The starting design is a 112-residue nanobody set against a DUF952 domain-containing protein. Its CDR2, CDR3 and framework residues cover a patch of target loops, with parts of a helix and strands. Every structure and outcome described here is a computational prediction, and none comes from an assay.

Target sequence: MSASEIYKIINKDEWAAAEAAGVFKGASIDLTDGYIHFSTPAQAPETAALHFTGQEGLLLVSVSTDALGDALKWEASRGGDLFPHLYAPLEMSHVTRVDDLPVGTDGKHLFPAHVAAVGESS

Starting nanobody: EVQLVESGGGLVQAGGSLRLSCVASGITIIDKAMAWYRQPPGNERDWVATIRGDRKRYADSVKGRFTVSRDNAKNTLYLQMNSLEPEDTATYYCWDWTNDIWGQGTLVTVSS

The predicted pose of the binder on its target:
Amino acid sequence: MSASEIYKIINKDEWAAAEAAGVFKGASIDLTDGYIHFSTPAQAPETAALHFTGQEGLLLVSVSTDALGDALKWEASRGGDLFPHLYAPLEMSHVTRVDDLPVGTDGKHLFPAHVAAVGESS
Amino acid sequence: EVQLVESGGGLVQAGGSLRLSCVASGITIIDKAMAWYRQPPGNERDWVATIRGDRKRYADSVKGRFTVSRDNAKNTLYLQMNSLEPEDTATYYCWDWTNDIWGQGTLVTVSS
């Protein structure tokens, strides 16, 4: 089962640069690996917990999988689960929405309701 | 100065083969994510293939026909294109994704 919407967690300054350029070419890890890492709704909270705990100034960037075509591959990663990997720069026209991803008092990020609802149904 | 230079494009008949080269200078490509993209006339730039270490990935439209490879001693990225079809007509670009460097492109025209 593939999600119809996937998410990127990213620093606000980094995203602002991408918006100015009209394209997002990847964060540091994406550039190293040669594809943009995304998460499904069910995966996004764990991604935040593993790699972003306590970090402020983050955004949750939503992307429709329908727009990404052949460059989107579902590949095994941590725990053996399939994660969406985009083998192309992300065009701004494919972004559906951008939400603040604030950190709560316990250091965990507060996900928008629409992501949490999808994650629950897994 | 960092530079990627593609070559090997040209006119080829359907069913034919071409080998594209991308020579890098100013950087070494051995530990980089390197990719090939193509831009068909009047269309957007499409991903073709990526190589990172021993990992190779291909767009479904070229899988089985194209092979990406690297010669580290020559600091050169290759794309072997077999069984070419008219829809493969495009300007082909190499990209050092790790450093966000593109080449100038090389034109491939596949005639029926």

Numbering is sequential along each chain and follows no antibody scheme. In CDR3, Trp97 lies against target Leu31, Gly34, Tyr35, Ile36, Tyr87 and Ala88, while Asp100 forms a salt bridge with target Lys25. In CDR2, Arg52 and Arg55 hydrogen-bond to the target backbone, and Arg57 pairs with target Glu75. Binder Tyr37, Trp47 and Thr50 gather around target Tyr87, and binder Asp60 pairs with target Lys73.

## Variant 1: R57K and Y58D

R57K with Y58D gives a predicted loss against the starting design. Binder Lys57 keeps arginine's contacts with target Glu75 and Tyr87, and Asp58 adds a backbone hydrogen bond to target Lys73, so the contacts do not explain the loss.

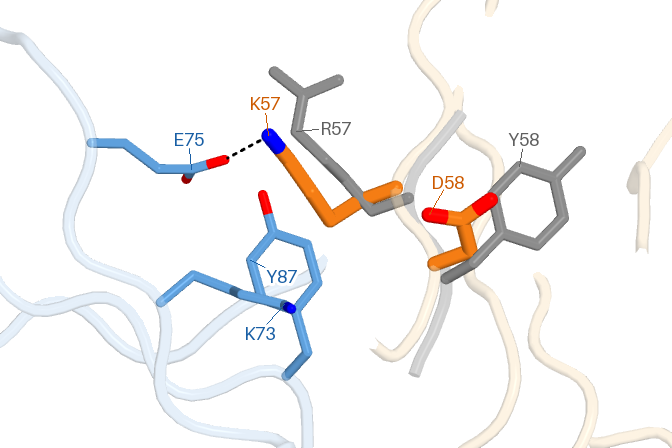
R57K and Y58D near target Lys73, Glu75 and Tyr87, with old side chains gray, new ones orange and target residues blue. In every panel, a dashed line is a polar contact in that particular model; the description keeps to bonds found in a majority of the models.

## Variant 2: A33L and D100R

With A33L and D100R, the nanobody is far less likely to bind, by the model. No reliable pose emerges. Arginine puts a positive charge where Asp100 paired with target Lys25, and leucine enlarges a CDR1 residue that skims target Leu31, Asp33 and Gly34. Repulsion, crowding or both may be responsible.

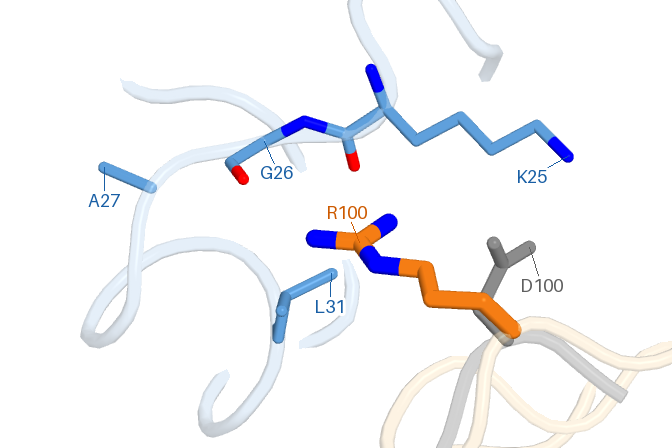
D100R, overlaid on the earlier pose, with target Lys25, Gly26, Ala27 and Leu31.

## Variant 3: R57F and T98S

R57F and T98S leave predicted binding about level. Binder Phe57 gives up the salt bridge to target Glu75 and rests against Lys73 and Tyr87, while binder Ser98 loses threonine's hydrogen bond to the target Leu31 backbone. The pose shifts, and binder Thr50 replaces Tyr37 in bonding to the target Tyr87 backbone, perhaps compensating. The starting design remains the running best.

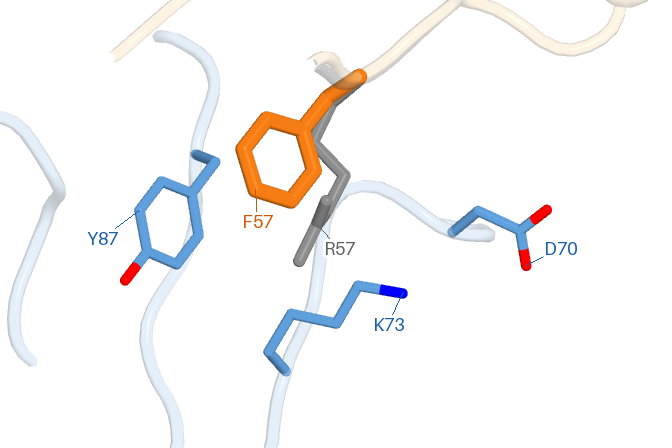
R57F, with the old binder overlaid on the new pose, beside target Asp70, Lys73 and Tyr87.

## Variant 4: T50S and D100Y

A predicted gain follows from T50S and D100Y. Binder Ser50 touches target Tyr87 as threonine did. Tyr100 gives up the salt bridge but lays its ring against target Lys25 and Pro89, and binder Trp97 moves its hydrogen bond from the backbone of target Lys25 to that of Gly34. Broader packing plausibly helps, although this pair alone cannot assign credit. Both substitutions enter the running best.

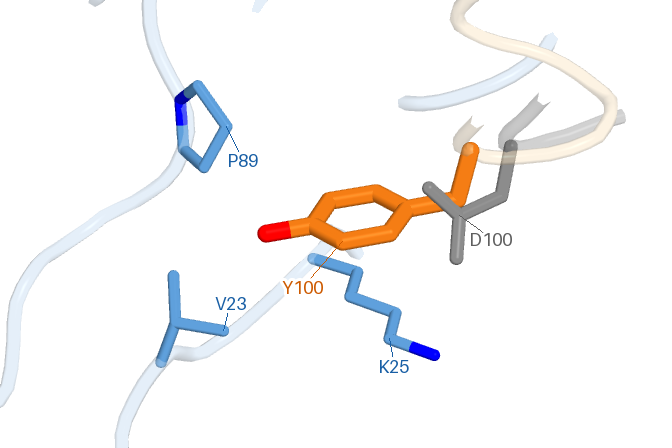
D100Y beside target Val23, Lys25 and Pro89.

## Variant 5: R55N and T98Y

R55N and T98Y make binding less likely, by the model. In the running best, Arg55 lies against target Tyr35 and pairs with Glu75, whereas the shorter asparagine holds no lasting contact. Binder Tyr98, despite its bulk, only grazes target Leu31, as threonine did. Either substitution could account for the loss.

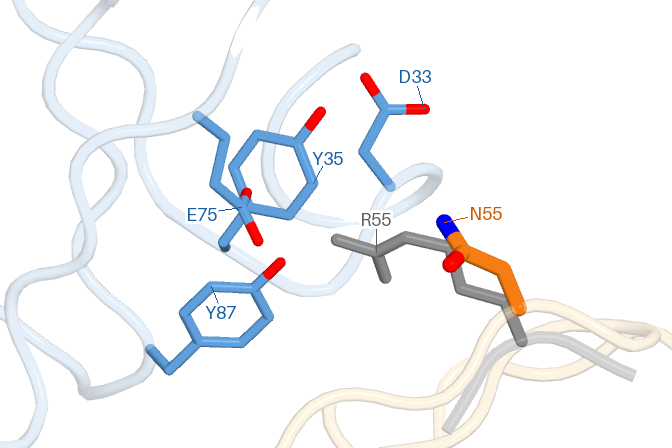
R55N with target Asp33, Tyr35, Glu75 and Tyr87.

## Variant 6: I30R and M34I

The prediction is essentially unchanged by I30R and M34I. Neither CDR1 position keeps contact with the target before or after substitution, which probably explains the tolerance. The pair is not carried forward.

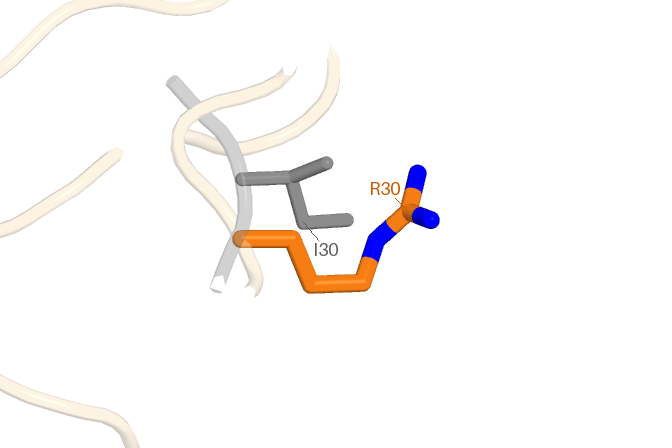
I30R, with no target residue near enough to draw.

## Variant 7: W97E and Y100F

W97E with Y100F brings a large predicted loss, and the model cannot place the nanobody reliably. Trp97 had spanned target Gly34, Tyr35, Ile36, Tyr87 and Ala88. A smaller, charged glutamate is a poor replacement on this largely nonpolar surface, and seems a likelier cause than removing the hydroxyl of binder Tyr100.

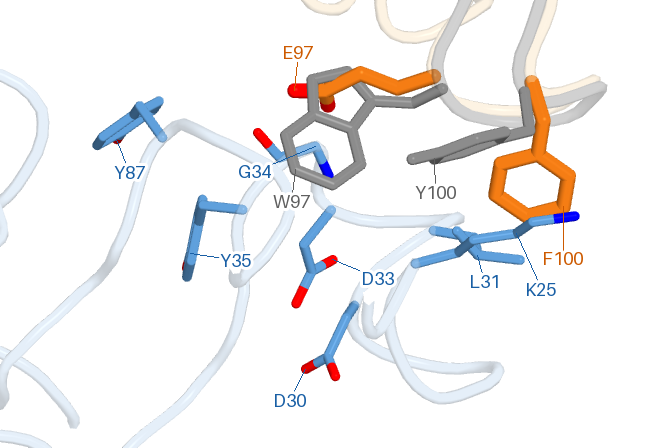
W97E and Y100F, overlaid on the earlier pose, with target residues including Lys25, Gly34, Tyr35 and Tyr87.

## Variant 8: R55Q and Y58F

R55Q and Y58F produce no clear predicted change, and neither is kept. Binder Gln55 loses the contacts with target Tyr35 and Glu75, and Phe58 loses a backbone hydrogen bond to target Lys73. The contacts of binder Arg55 thus appear dispensable here, suggesting that the loss in variant 5 involves Tyr98 or something particular to asparagine.

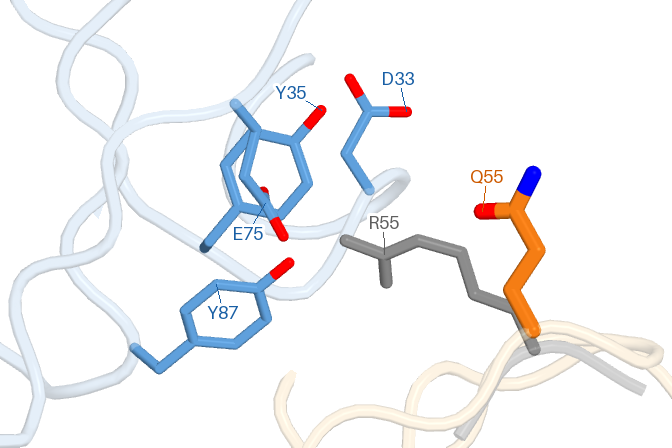
R55Q with target Asp33, Tyr35, Glu75 and Tyr87.

## Variant 9: S50R and A59R

The variant carrying S50R and A59R is far less likely to bind, by the model, and has no dependable pose. Binder Ser50 had sat against target Tyr87, and Ala59 just within reach of target Asp70 and Lys73. Long, charged arginines may not fit these spaces, though their effects cannot be separated.

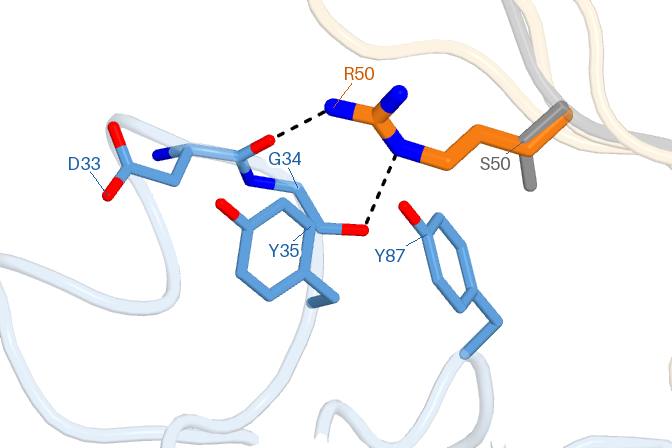
S50R with target Asp33, Gly34, Tyr35 and Tyr87.

## Variant 10: Y58F and Y100F

Predicted binding holds steady with Y58F and Y100F. Binder Phe58 retains the backbone hydrogen bond to target Lys73, and Phe100 still covers target Lys25 and Pro89. Neither hydroxyl seems necessary, which points to W97E as the damaging substitution in variant 7. The running best keeps both tyrosines.

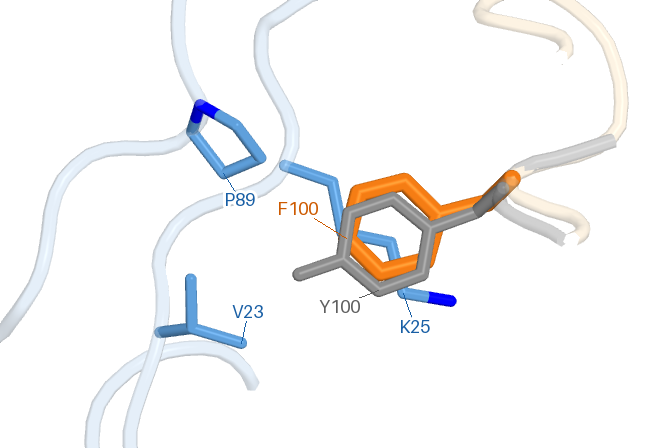
Y100F beside target Val23, Lys25 and Pro89.

## Variant 11: A33V and Y100L

A33V and Y100L result in a predicted loss. Binder Val33 now presses on target Asp33 and Gly34, but Leu100 no longer reaches target Pro89, and binder Trp97 loses touch with target Ile36. Valine may disturb the tryptophan's seating, or leucine may cover too little of the surface that the ring occupied.

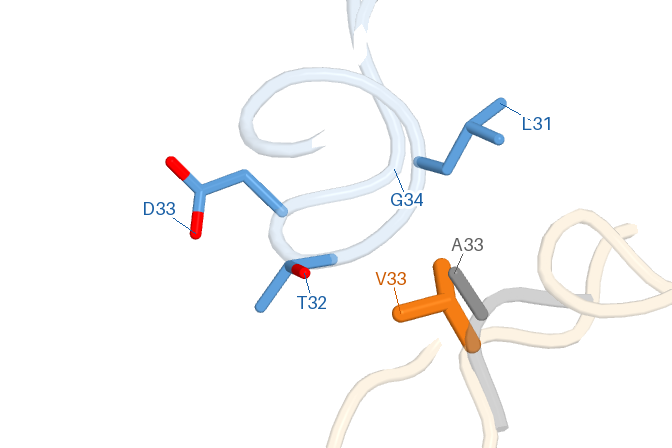
A33V with target Leu31, Thr32, Asp33 and Gly34.

## Variant 12: R52K and Y100D

With R52K and Y100D, binding is about as likely as before, by the model, and the running best stands. Binder Lys52 keeps the hydrogen bond to the target Thr32 backbone but loses arginine's packing. Binder Asp100 trades contact with target Pro89 for the original Lys25 salt bridge. Aspartate therefore remains workable, a caution against crediting the gain in variant 4 wholly to tyrosine.

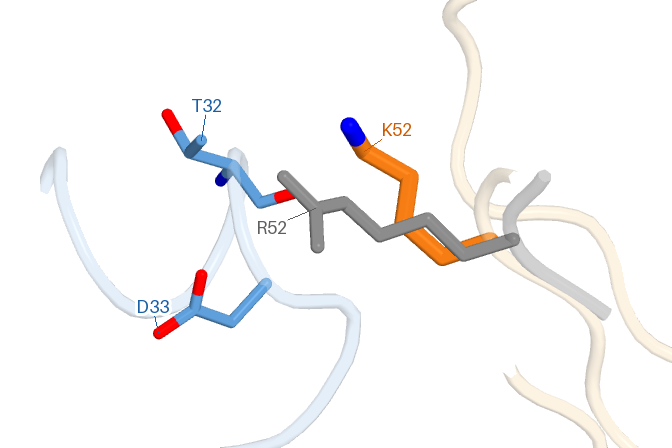
R52K beside target Thr32 and Asp33.

## Variant 13: R55Y and R57H

A large predicted loss accompanies R55Y and R57H, leaving the pose uncertain. Both binder arginines had formed salt bridges with target Glu75, and neither ring offers the same flexible reach and dependable charge. Since variants 3 and 8 each tolerate losing one arginine, the interface may need at least one positive charge here.

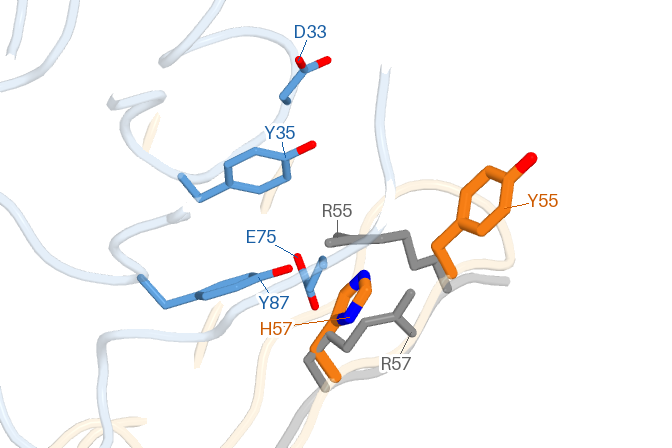
R55Y and R57H with target Asp33, Tyr35, Glu75 and Tyr87.

## Variant 14: R52P and Y100N

R52P and Y100N make binding far less likely, by the model, and no convincing complex forms. Proline removes the side chain that reached target Thr32 and Asp33 and may distort CDR2. Asparagine offers target Lys25 neither a ring nor a negative charge. Both could contribute.

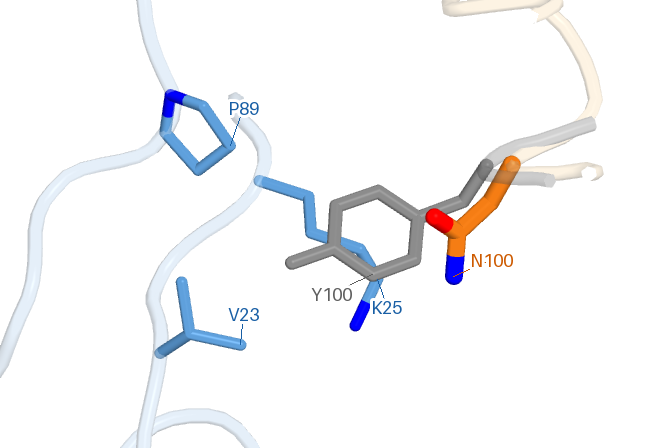
Y100N beside target Val23, Lys25 and Pro89.

## Variant 15: R52K and W97N

Combining R52K with W97N gives a large predicted loss, with no trustworthy placement. Binder Lys52 is tolerated in variant 12, so suspicion falls on Asn97. Its small amide cannot span target Tyr35, Ile36 and Tyr87 as the indole does, suggesting that losing the ring is costly even without an added charge.

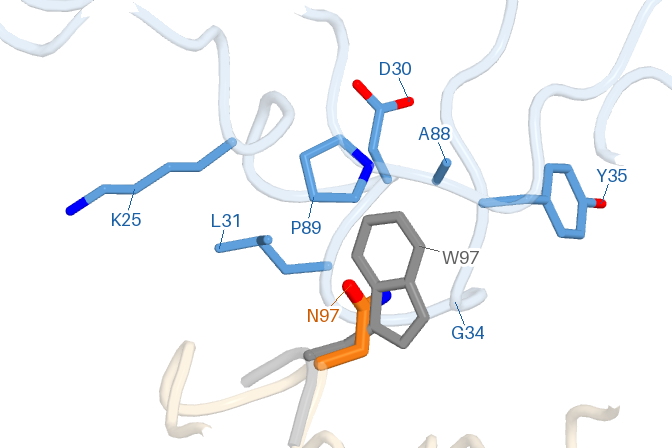
W97N, overlaid on the earlier pose, with target residues including Gly34, Tyr35, Ala88 and Pro89.

## Variant 16: W95F and T98V

With W95F and T98V, the nanobody is more likely to bind, by the model. Binder Phe95 settles against target Pro89, and Val98 against target Leu31, where their predecessors made only glancing contact. Binder Trp97 also reaches target Pro89. Valine replaces threonine's hydroxyl with a methyl suited to leucine, and the smaller ring may seat more easily. The credit cannot be divided, and both substitutions join the running best.

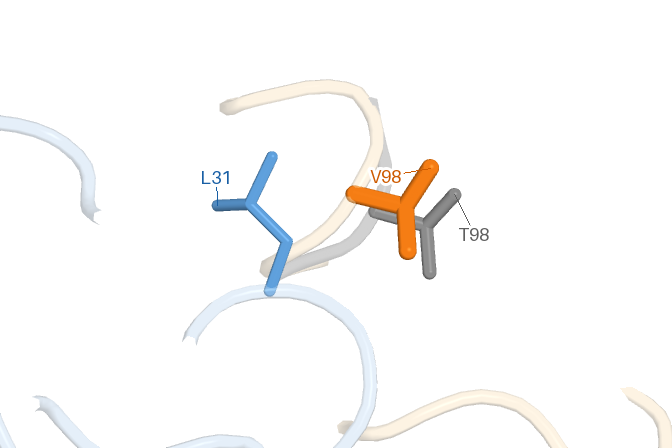
T98V beside target Leu31.

## Variant 17: R52L and Y100S

R52L and Y100S cause a large predicted loss against the new running best, and the pose is unresolved. Leucine puts a nonpolar group where binder Arg52 met the acidic target Asp33, while serine removes the ring covering target Lys25 and Pro89. As in variant 14, the two effects are confounded.

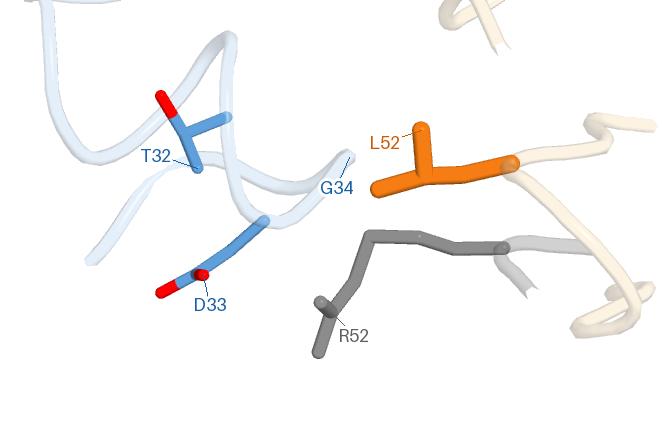
R52L with target Thr32, Asp33 and Gly34.

## The final design

Variant 16 is the best overall, carrying T50S, W95F, T98V and D100Y. By the model, it is far more likely to bind than the starting design, although confidence in its interface is only moderate.

Final nanobody: EVQLVESGGGLVQAGGSLRLSCVASGITIIDKAMAWYRQPPGNERDWVASIRGDRKRYADSVKGRFTVSRDNAKNTLYLQMNSLEPEDTATYYCFDWVNYIWGQGTLVTVSS

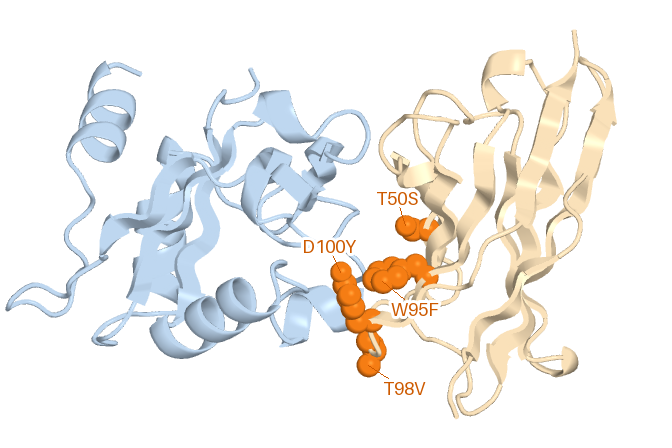
The final complex, with the target pale blue, the binder pale orange and side chains that differ from the start as orange spheres.

The predictions favor a binder built around Trp97, spread across target Gly34 to Ile36 and Tyr87 to Pro89. Beside it they favor the nonpolar pair Phe95 and Val98, facing target Pro89 and Leu31. Binder position 100 suits an aromatic ring, though aspartate paired with target Lys25 also serves. In CDR2, they favor a small residue at 50, a long positive side chain at 52, and at least one arginine at 55 or 57 facing target Glu75. Framework Tyr37, Trp47 and Asp60 complete the modelled interface, but their preferences are untested.

The clearest change to avoid is a smaller polar or charged residue at binder position 97. With less certainty, because the substitutions come in pairs, the predictions also disfavor extra bulk at 33, 50 and 59, proline or leucine at 52, and arginine, leucine or a small neutral polar residue at 100.